Substitutions in a minibinder against a Rhizoctonia solani NodB homology protein

The target is the NodB homology domain-containing protein from Rhizoctonia solani.

Target sequence: MMRFSTSQIATLASALLGVAQASSALGSRTTPSVVTKCTEPNTVAITFDDGPYNWTMELVDLLDKYDAKGTFFVNGNNYGCIYSEENAKRLNYLVKHDHQIASHTWAHAHLPKLTGDELNSEFSKTNEAIRKITGRNPAFMRPPYGEYNDEVVEKAANNGQTVVIWDFDSEDSIGATAEQSKSHYDNILNQHPGHILTLNHETIQTTPQNVIPYALKKFKEKGYKMVTVAQCLGKEPYQTVTEPSTRDESWKC

Starting binder sequence: MDDGLTMEERAERARRRMREYGMDATDRPRLEALLAAGDLRAIDRFLARFAQRYEAELARQAQ

A model of the two together, with the target as the first chain:
Amino acid sequence: MMRFSTSQIATLASALLGVAQASSALGSRTTPSVVTKCTEPNTVAITFDDGPYNWTMELVDLLDKYDAKGTFFVNGNNYGCIYSEENAKRLNYLVKHDHQIASHTWAHAHLPKLTGDELNSEFSKTNEAIRKITGRNPAFMRPPYGEYNDEVVEKAANNGQTVVIWDFDSEDSIGATAEQSKSHYDNILNQHPGHILTLNHETIQTTPQNVIPYALKKFKEKGYKMVTVAQCLGKEPYQTVTEPSTRDESWKC
Amino acid sequence: MDDGLTMEERAERARRRMREYGMDATDRPRLEALLAAGDLRAIDRFLARFAQRYEAELARQAQ
């Protein structure tokens, strides 16, 4: 009576040991891409630059009231330090309420004026802070001023990020009054476009307190789905999701 | 952008460009209001956006 011995289990175990190690929380390179408009029909991406700031949680509560999701392109060191106790709380409030976080660079620099290590730092410091505070590695960034060149797009891609622009500007950050910004929203809504990718700034007080309440009401009346940028593009918002870090002495600007 | 100009010099360049291309009726009052308010962030953003529009206009006229 013959017994069969199998040595082929060792061969299969060797093949399984070849499983690629996931990269760290830094993510992987993606294809260079610049998006100006949504792709999903009947969507509006309501987006905010320059936070977190005084009205971040108020905006979250307002969005939730309308069953809307927002996207927040945040800086590391612009109106405040992202690592402050209050700003870390604001970022975690965004996550808790299922809003999207994306990068707006560290210091809101004019990115085309930068190269090499200075340009790298505007990406890496912001991404690191968002990962440490929330455990999220963002898949999207918006360049300050909407300014980019081929090097900026390449750096975004090397950080696993798509460059996001807009096809609707509220003009809130360049001198429009609340009434002028509301008029801009009326004008785009009268065209009834299939999708809208908005630009707003949460650091302009009339934006969260006057303009956005108006716009949310109008989008709801017109039957738009008020979604994140990731949702309006049919994409994932984050490259990785891990546990947040514990606050330590590295949490400084 | 990194041409060493002060904010006031950038604003004066923008004023000349507005006159040159007939953008004076809408952009000039907004620029002057921002300068009077002294909001350096808003001025910087306005000037960057205006420069983008000006460059687009130059490209159109070169056609």

All structures and outcomes described here come from computation, and none has been measured in the laboratory.

What happens when the binder's arginine 30 changes to tyrosine, arginine 45 to glutamate and phenylalanine 46 to leucine? The arginines form salt bridges with the target's Glu171 and Asp50, respectively, and the phenylalanine rests against its Ile174. The result is a large predicted loss. No reliable binding pose emerges, perhaps because both charge pairs disappear at once.

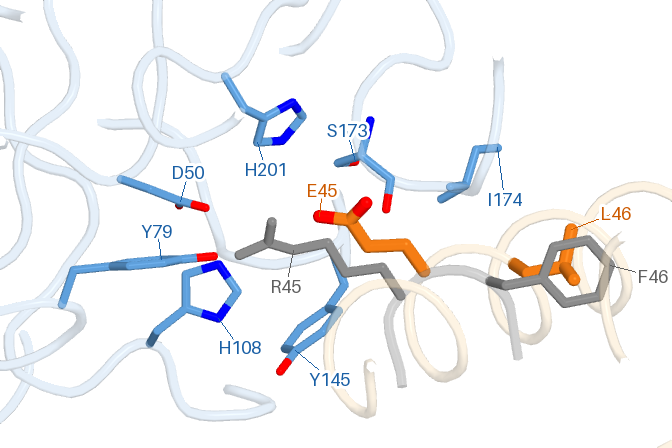
Arginine 45 to glutamate and phenylalanine 46 to leucine, overlaid on the parent's pose near target Asp50, Tyr145 and Ile174, with old side chains gray, new ones orange and target residues blue. These views use one predicted model apiece and draw its polar contacts as dashes; a bond that most other predictions lack is treated as absent in the text.

What if arginine 30 to tyrosine and phenylalanine 46 to leucine come with alanine 42 to glycine instead? The alanine only grazes the target's Ser173. This round is predicted to be very harmful too, leaving the binder's placement uncertain. Keeping binder Arg45 is not enough, and glycine may loosen the third helix.

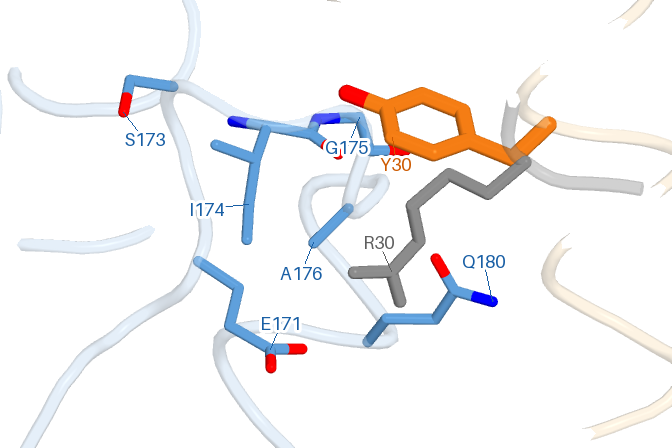
Arginine 30 to tyrosine, overlaid on the parent's pose near target Glu171, Gly175 and Ala176.

How does the binder respond to alanine 42 to glutamate and alanine 48 to lysine? These small residues lie by the target's Ser173 and Tyr145, respectively. A large predicted loss follows, with no dependable model of the complex. One or both long, charged side chains may lack room.

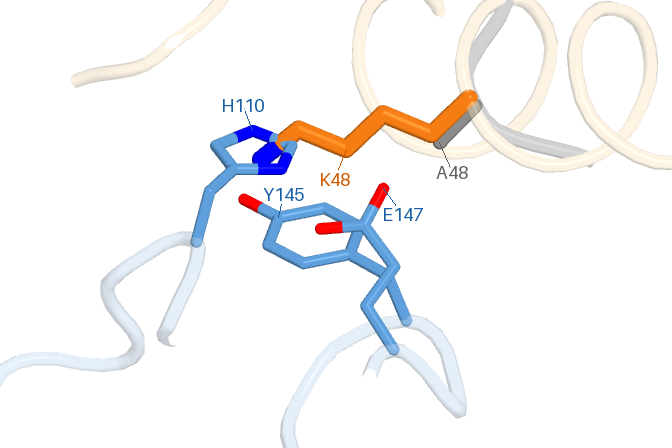
Alanine 48 to lysine, overlaid on the parent's pose near target His110, Tyr145 and Glu147.

What comes of aspartate 44 to glutamine with arginine 49 to isoleucine? The aspartate hydrogen-bonds to the target's His110 and Tyr145, while the arginine pairs with its Asp169 and lies against Trp166 and Ile174. The combination is predicted to be very harmful. The binder finds no convincing position, plausibly because neutral replacements serve these polar partners poorly.

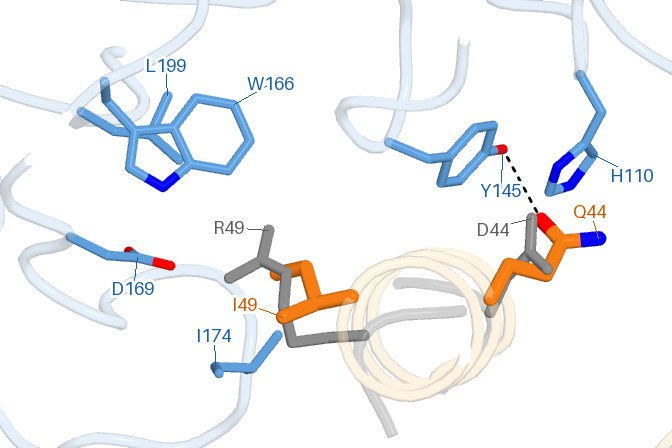
Aspartate 44 to glutamine and arginine 49 to isoleucine, with target His110, Tyr145, Trp166 and Asp169.

And arginine 45 to isoleucine with glutamine 52 to arginine? Besides pairing with target Asp50, the old arginine leans on target Tyr145, whose backbone hydrogen-bonds to the glutamine. Again the predicted loss is large and the pose unresolved. Isoleucine branches close to the backbone and may fit this helical site badly, though its effect is not isolated.

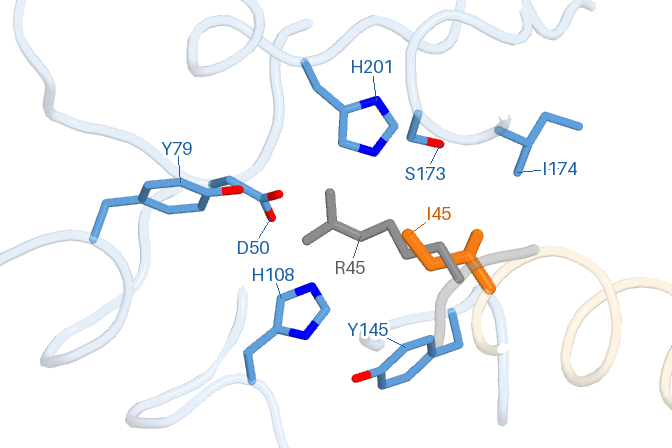
Arginine 45 to isoleucine, with target Asp50, His108, Tyr145 and His201.

How do arginine 45 to tyrosine and phenylalanine 46 to isoleucine fare? Between them, the original neighbours touch the target's Asp50, Tyr145 and Ile174. Replacing them is predicted to be very harmful, so the starting design remains the parent sequence. Without a trustworthy pose, contacts cannot explain the result, although a rigid ring at 45 may be hard to accommodate.

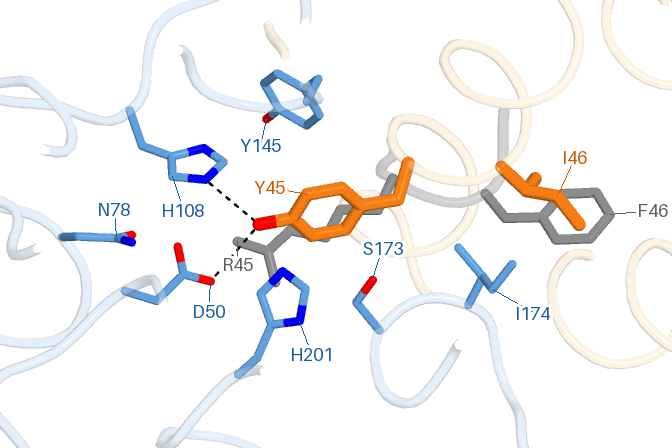
Arginine 45 to tyrosine and phenylalanine 46 to isoleucine, with target Asp50, Tyr145 and Ile174.

What about arginine 45 to lysine and alanine 48 to serine? Both old residues touch target Tyr145, and the arginine also reaches target Asp50. This is a predicted gain, and both substitutions enter the parent sequence. The new residues keep those same interactions, while binder Met1 loses touch with target His110, so the contacts do not account for the improvement.

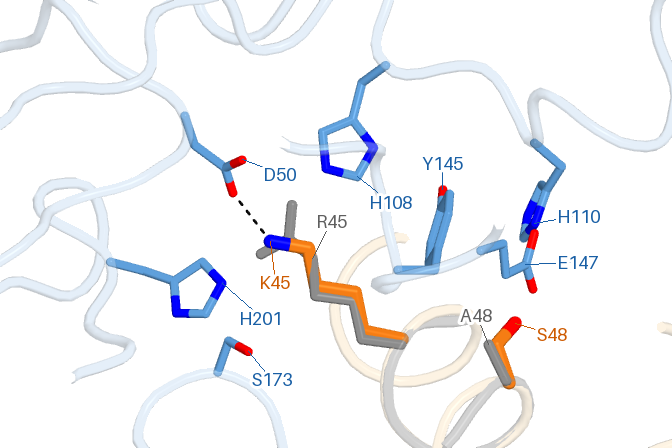
Arginine 45 to lysine and alanine 48 to serine, with target Asp50, His110 and Tyr145.

What follows from leucine 34 to tyrosine and phenylalanine 46 to tryptophan? The leucine, on the second helix, meets target Gly175, and the phenylalanine meets target Ile174. The pair is predicted to be harmful and is dropped. Both new rings hydrogen-bond to this target loop's backbone, but binder Arg41 and Asp44 lose some contacts with target Asn78, Tyr79 and Tyr145. The extra bulk may shift the binder, trading distant interactions for local ones.

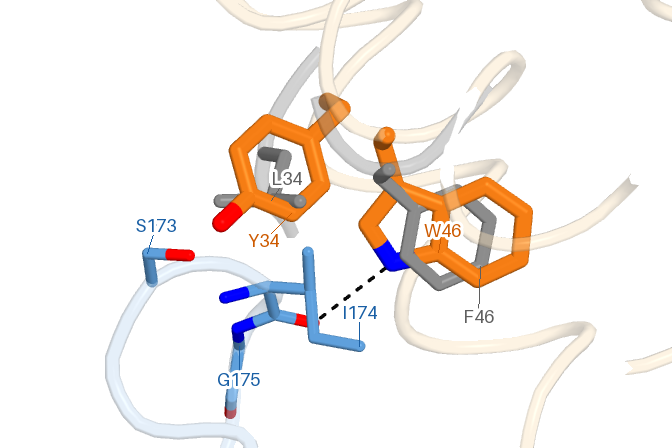
Leucine 34 to tyrosine and phenylalanine 46 to tryptophan, with target Ser173, Ile174 and Gly175.

What is the effect of aspartate 27 to tyrosine, lysine 45 to glutamate and arginine 53 to lysine? Of the old residues, only Lys45 steadily engages the target, at Asp50 and Tyr145. The round brings a large predicted gain, and all three join the parent sequence.

Binder Tyr27 hydrogen-bonds to target Glu171, and binder Lys53 forms salt bridges with target Asp169 and Glu171. The new glutamate gives up the bridge to target Asp50 but stays against Tyr145 and hydrogen-bonds to Ser173. Binder Arg30 and Arg49 also add hydrogen bonds to that serine's loop. Fuller engagement of this acidic loop probably outweighs the lost bridge, though no single substitution can take the credit. Since glutamate 45 also appears in the first round, its effect seems to depend on its company.

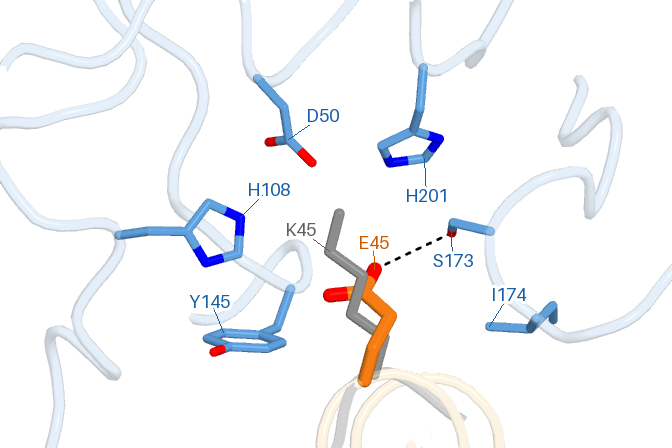
Lysine 45 to glutamate, with target Asp50, Tyr145 and Ser173.

Where do proline 29 to alanine and glutamine 52 to arginine lead? The proline has no lasting target contact, and the glutamine bonds to the backbone of target Tyr145. The change is predicted to be harmless but brings no clear benefit, so the parent sequence stands. The alanine stays out of contact, while the arginine bonds to the backbone of target Gly146 and touches Trp166, possibly an even exchange.

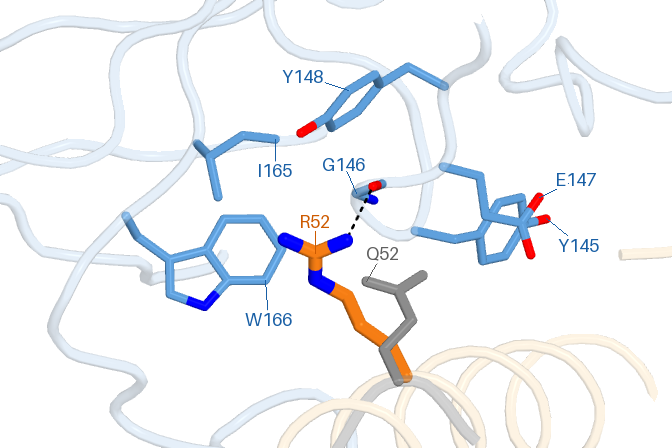
Glutamine 52 to arginine, with target Tyr145, Gly146 and Trp166.

How about leucine 34 to phenylalanine with glutamine 52 to leucine? In this parent, Leu34 has no steady partner on the target, and the glutamine still holds its backbone hydrogen bond. The pair is predicted to be helpful and is carried forward. The phenylalanine settles against target Ile174 and Gly175, and the new leucine against target Gly146 and Trp166. Covering these nonpolar surfaces likely more than repays the lost bond.

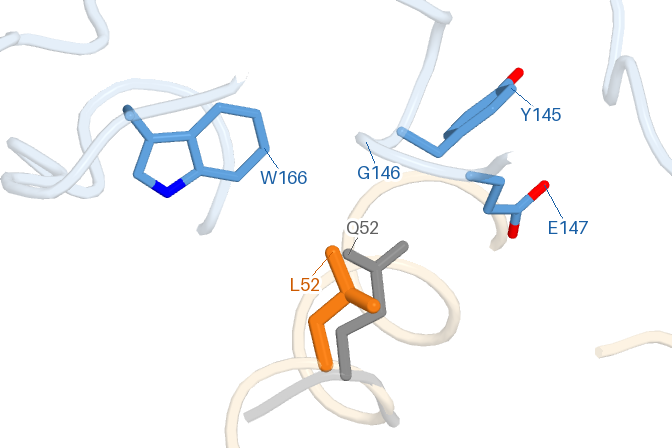
Glutamine 52 to leucine, with target Tyr145, Gly146 and Trp166.

What do phenylalanine 34 to glutamine and lysine 53 to arginine do? The ring covers target Ile174 and Gly175, while the lysine pairs with target Asp169 and Glu171 and lies along Glu171 and Ile174. They give a predicted loss and are not kept. Glutamine only skims the loop, and arginine retains the salt bridges without the close packing, suggesting that fit matters here as well as charge.

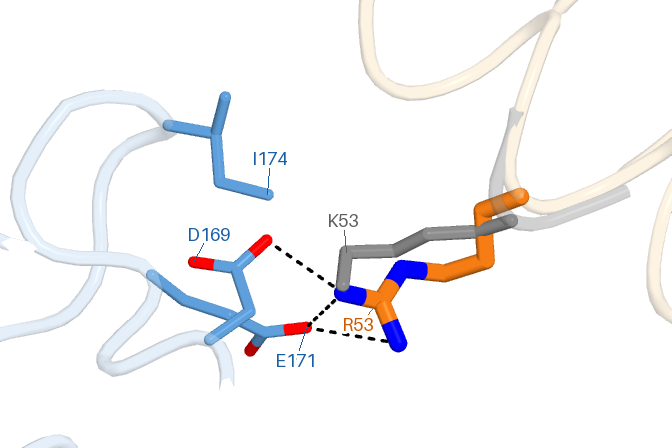
Lysine 53 to arginine, with target Asp169, Glu171 and Ile174.

What if phenylalanine 34 returns to leucine while arginine 49 changes to glutamate? The ring sits on target Ile174 and Gly175, and the arginine pairs with target Asp169, bonds to Ser173 and touches Tyr145 and Ile174. This is predicted to be very harmful. Leucine makes no stable contact, and glutamate places a negative charge beside target Asp169, so repulsion probably compounds the lost packing.

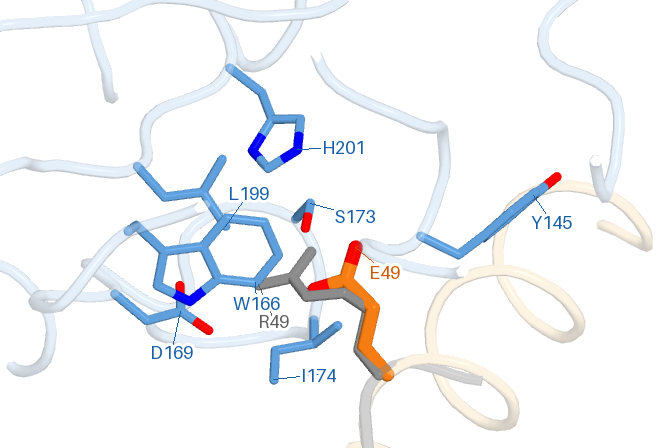
Arginine 49 to glutamate, with target Asp169, Ser173 and Ile174.

How does the design take arginine 30 to leucine and arginine 49 to leucine? These arginines pair with target Glu171 and Asp169, respectively, and both hydrogen-bond to the same loop. The outcome is a predicted loss. Leucine 30 still touches target Gly175, and leucine 49 fits against target Tyr145, Trp166 and Ile174, but nonpolar contact apparently cannot replace the salt bridges and hydrogen bonds.

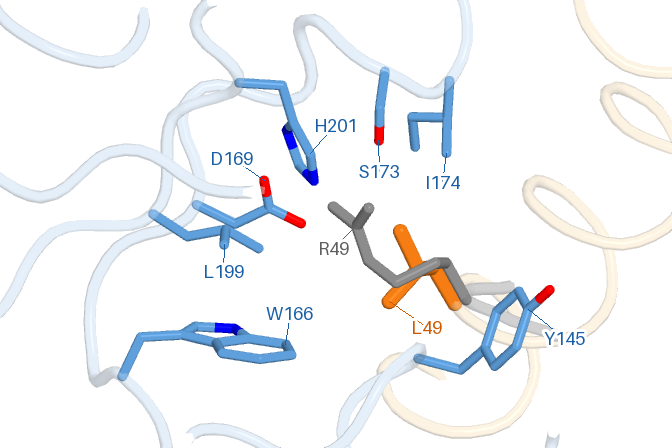
Arginine 49 to leucine, with target Tyr145, Trp166, Asp169 and Ile174.

What results from serine 48 to alanine with arginine 49 to glutamate? The serine rests on target Tyr145, and the arginine engages target Asp169 and Ser173. The round is predicted to be harmful, leaving the parent sequence unchanged. Alanine preserves the serine's contact, whereas glutamate again sits near target Asp169, making it the likelier cause. The loss is smaller than in the other glutamate 49 round, perhaps because binder Phe34 remains.

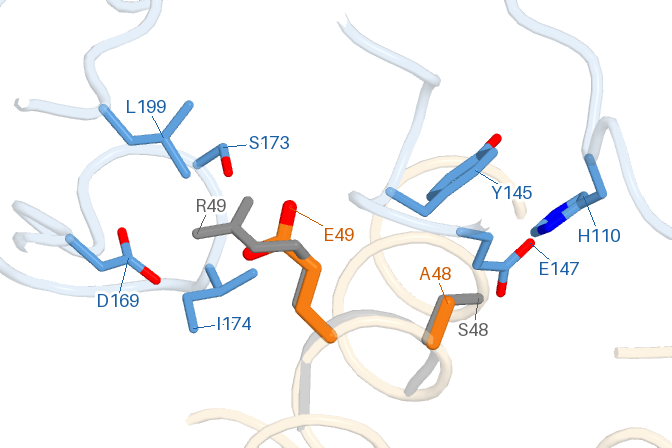
Serine 48 to alanine and arginine 49 to glutamate, with target Tyr145, Asp169 and Ser173.

Which design comes out best overall? It carries Tyr27, Phe34, Glu45, Ser48, Leu52 and Lys53, with a confidently modelled interface and a large predicted gain over the start.

Final binder sequence: MDDGLTMEERAERARRRMREYGMDATYRPRLEAFLAAGDLRAIDEFLSRFALKYEAELARQAQ

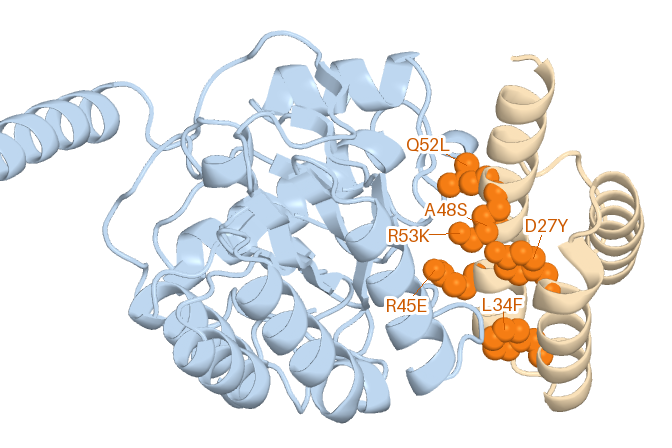
The whole final complex, with the target pale blue, the binder pale orange and side chains that differ from the start as orange spheres.

So what does this target want from a binder? The predictions favor surrounding its loop from Asp169 to Ala176 with the binder's second and third helices. On the binder, Arg30, Arg49 and Lys53 supply positive charge, Tyr27 a hydrogen bond, and Phe34 and Phe46 nonpolar rings. They also favor leucine at 52 against target Trp166, a small residue at 48 against target Tyr145, and a flexible polar side chain at 45, where either charge can serve in a suitable context. Binder Arg41 and Asp44 add hydrogen bonds to target Asn78 and His110.

The predictions disfavor an acid at 49, uncharged replacements for the arginines at 30 and 49, and tyrosine at 34 combined with tryptophan at 46. Every variant that replaces binder Phe46 also fares worse. Because substitutions always come in groups here, these preferences are firmer for combinations than for any one position.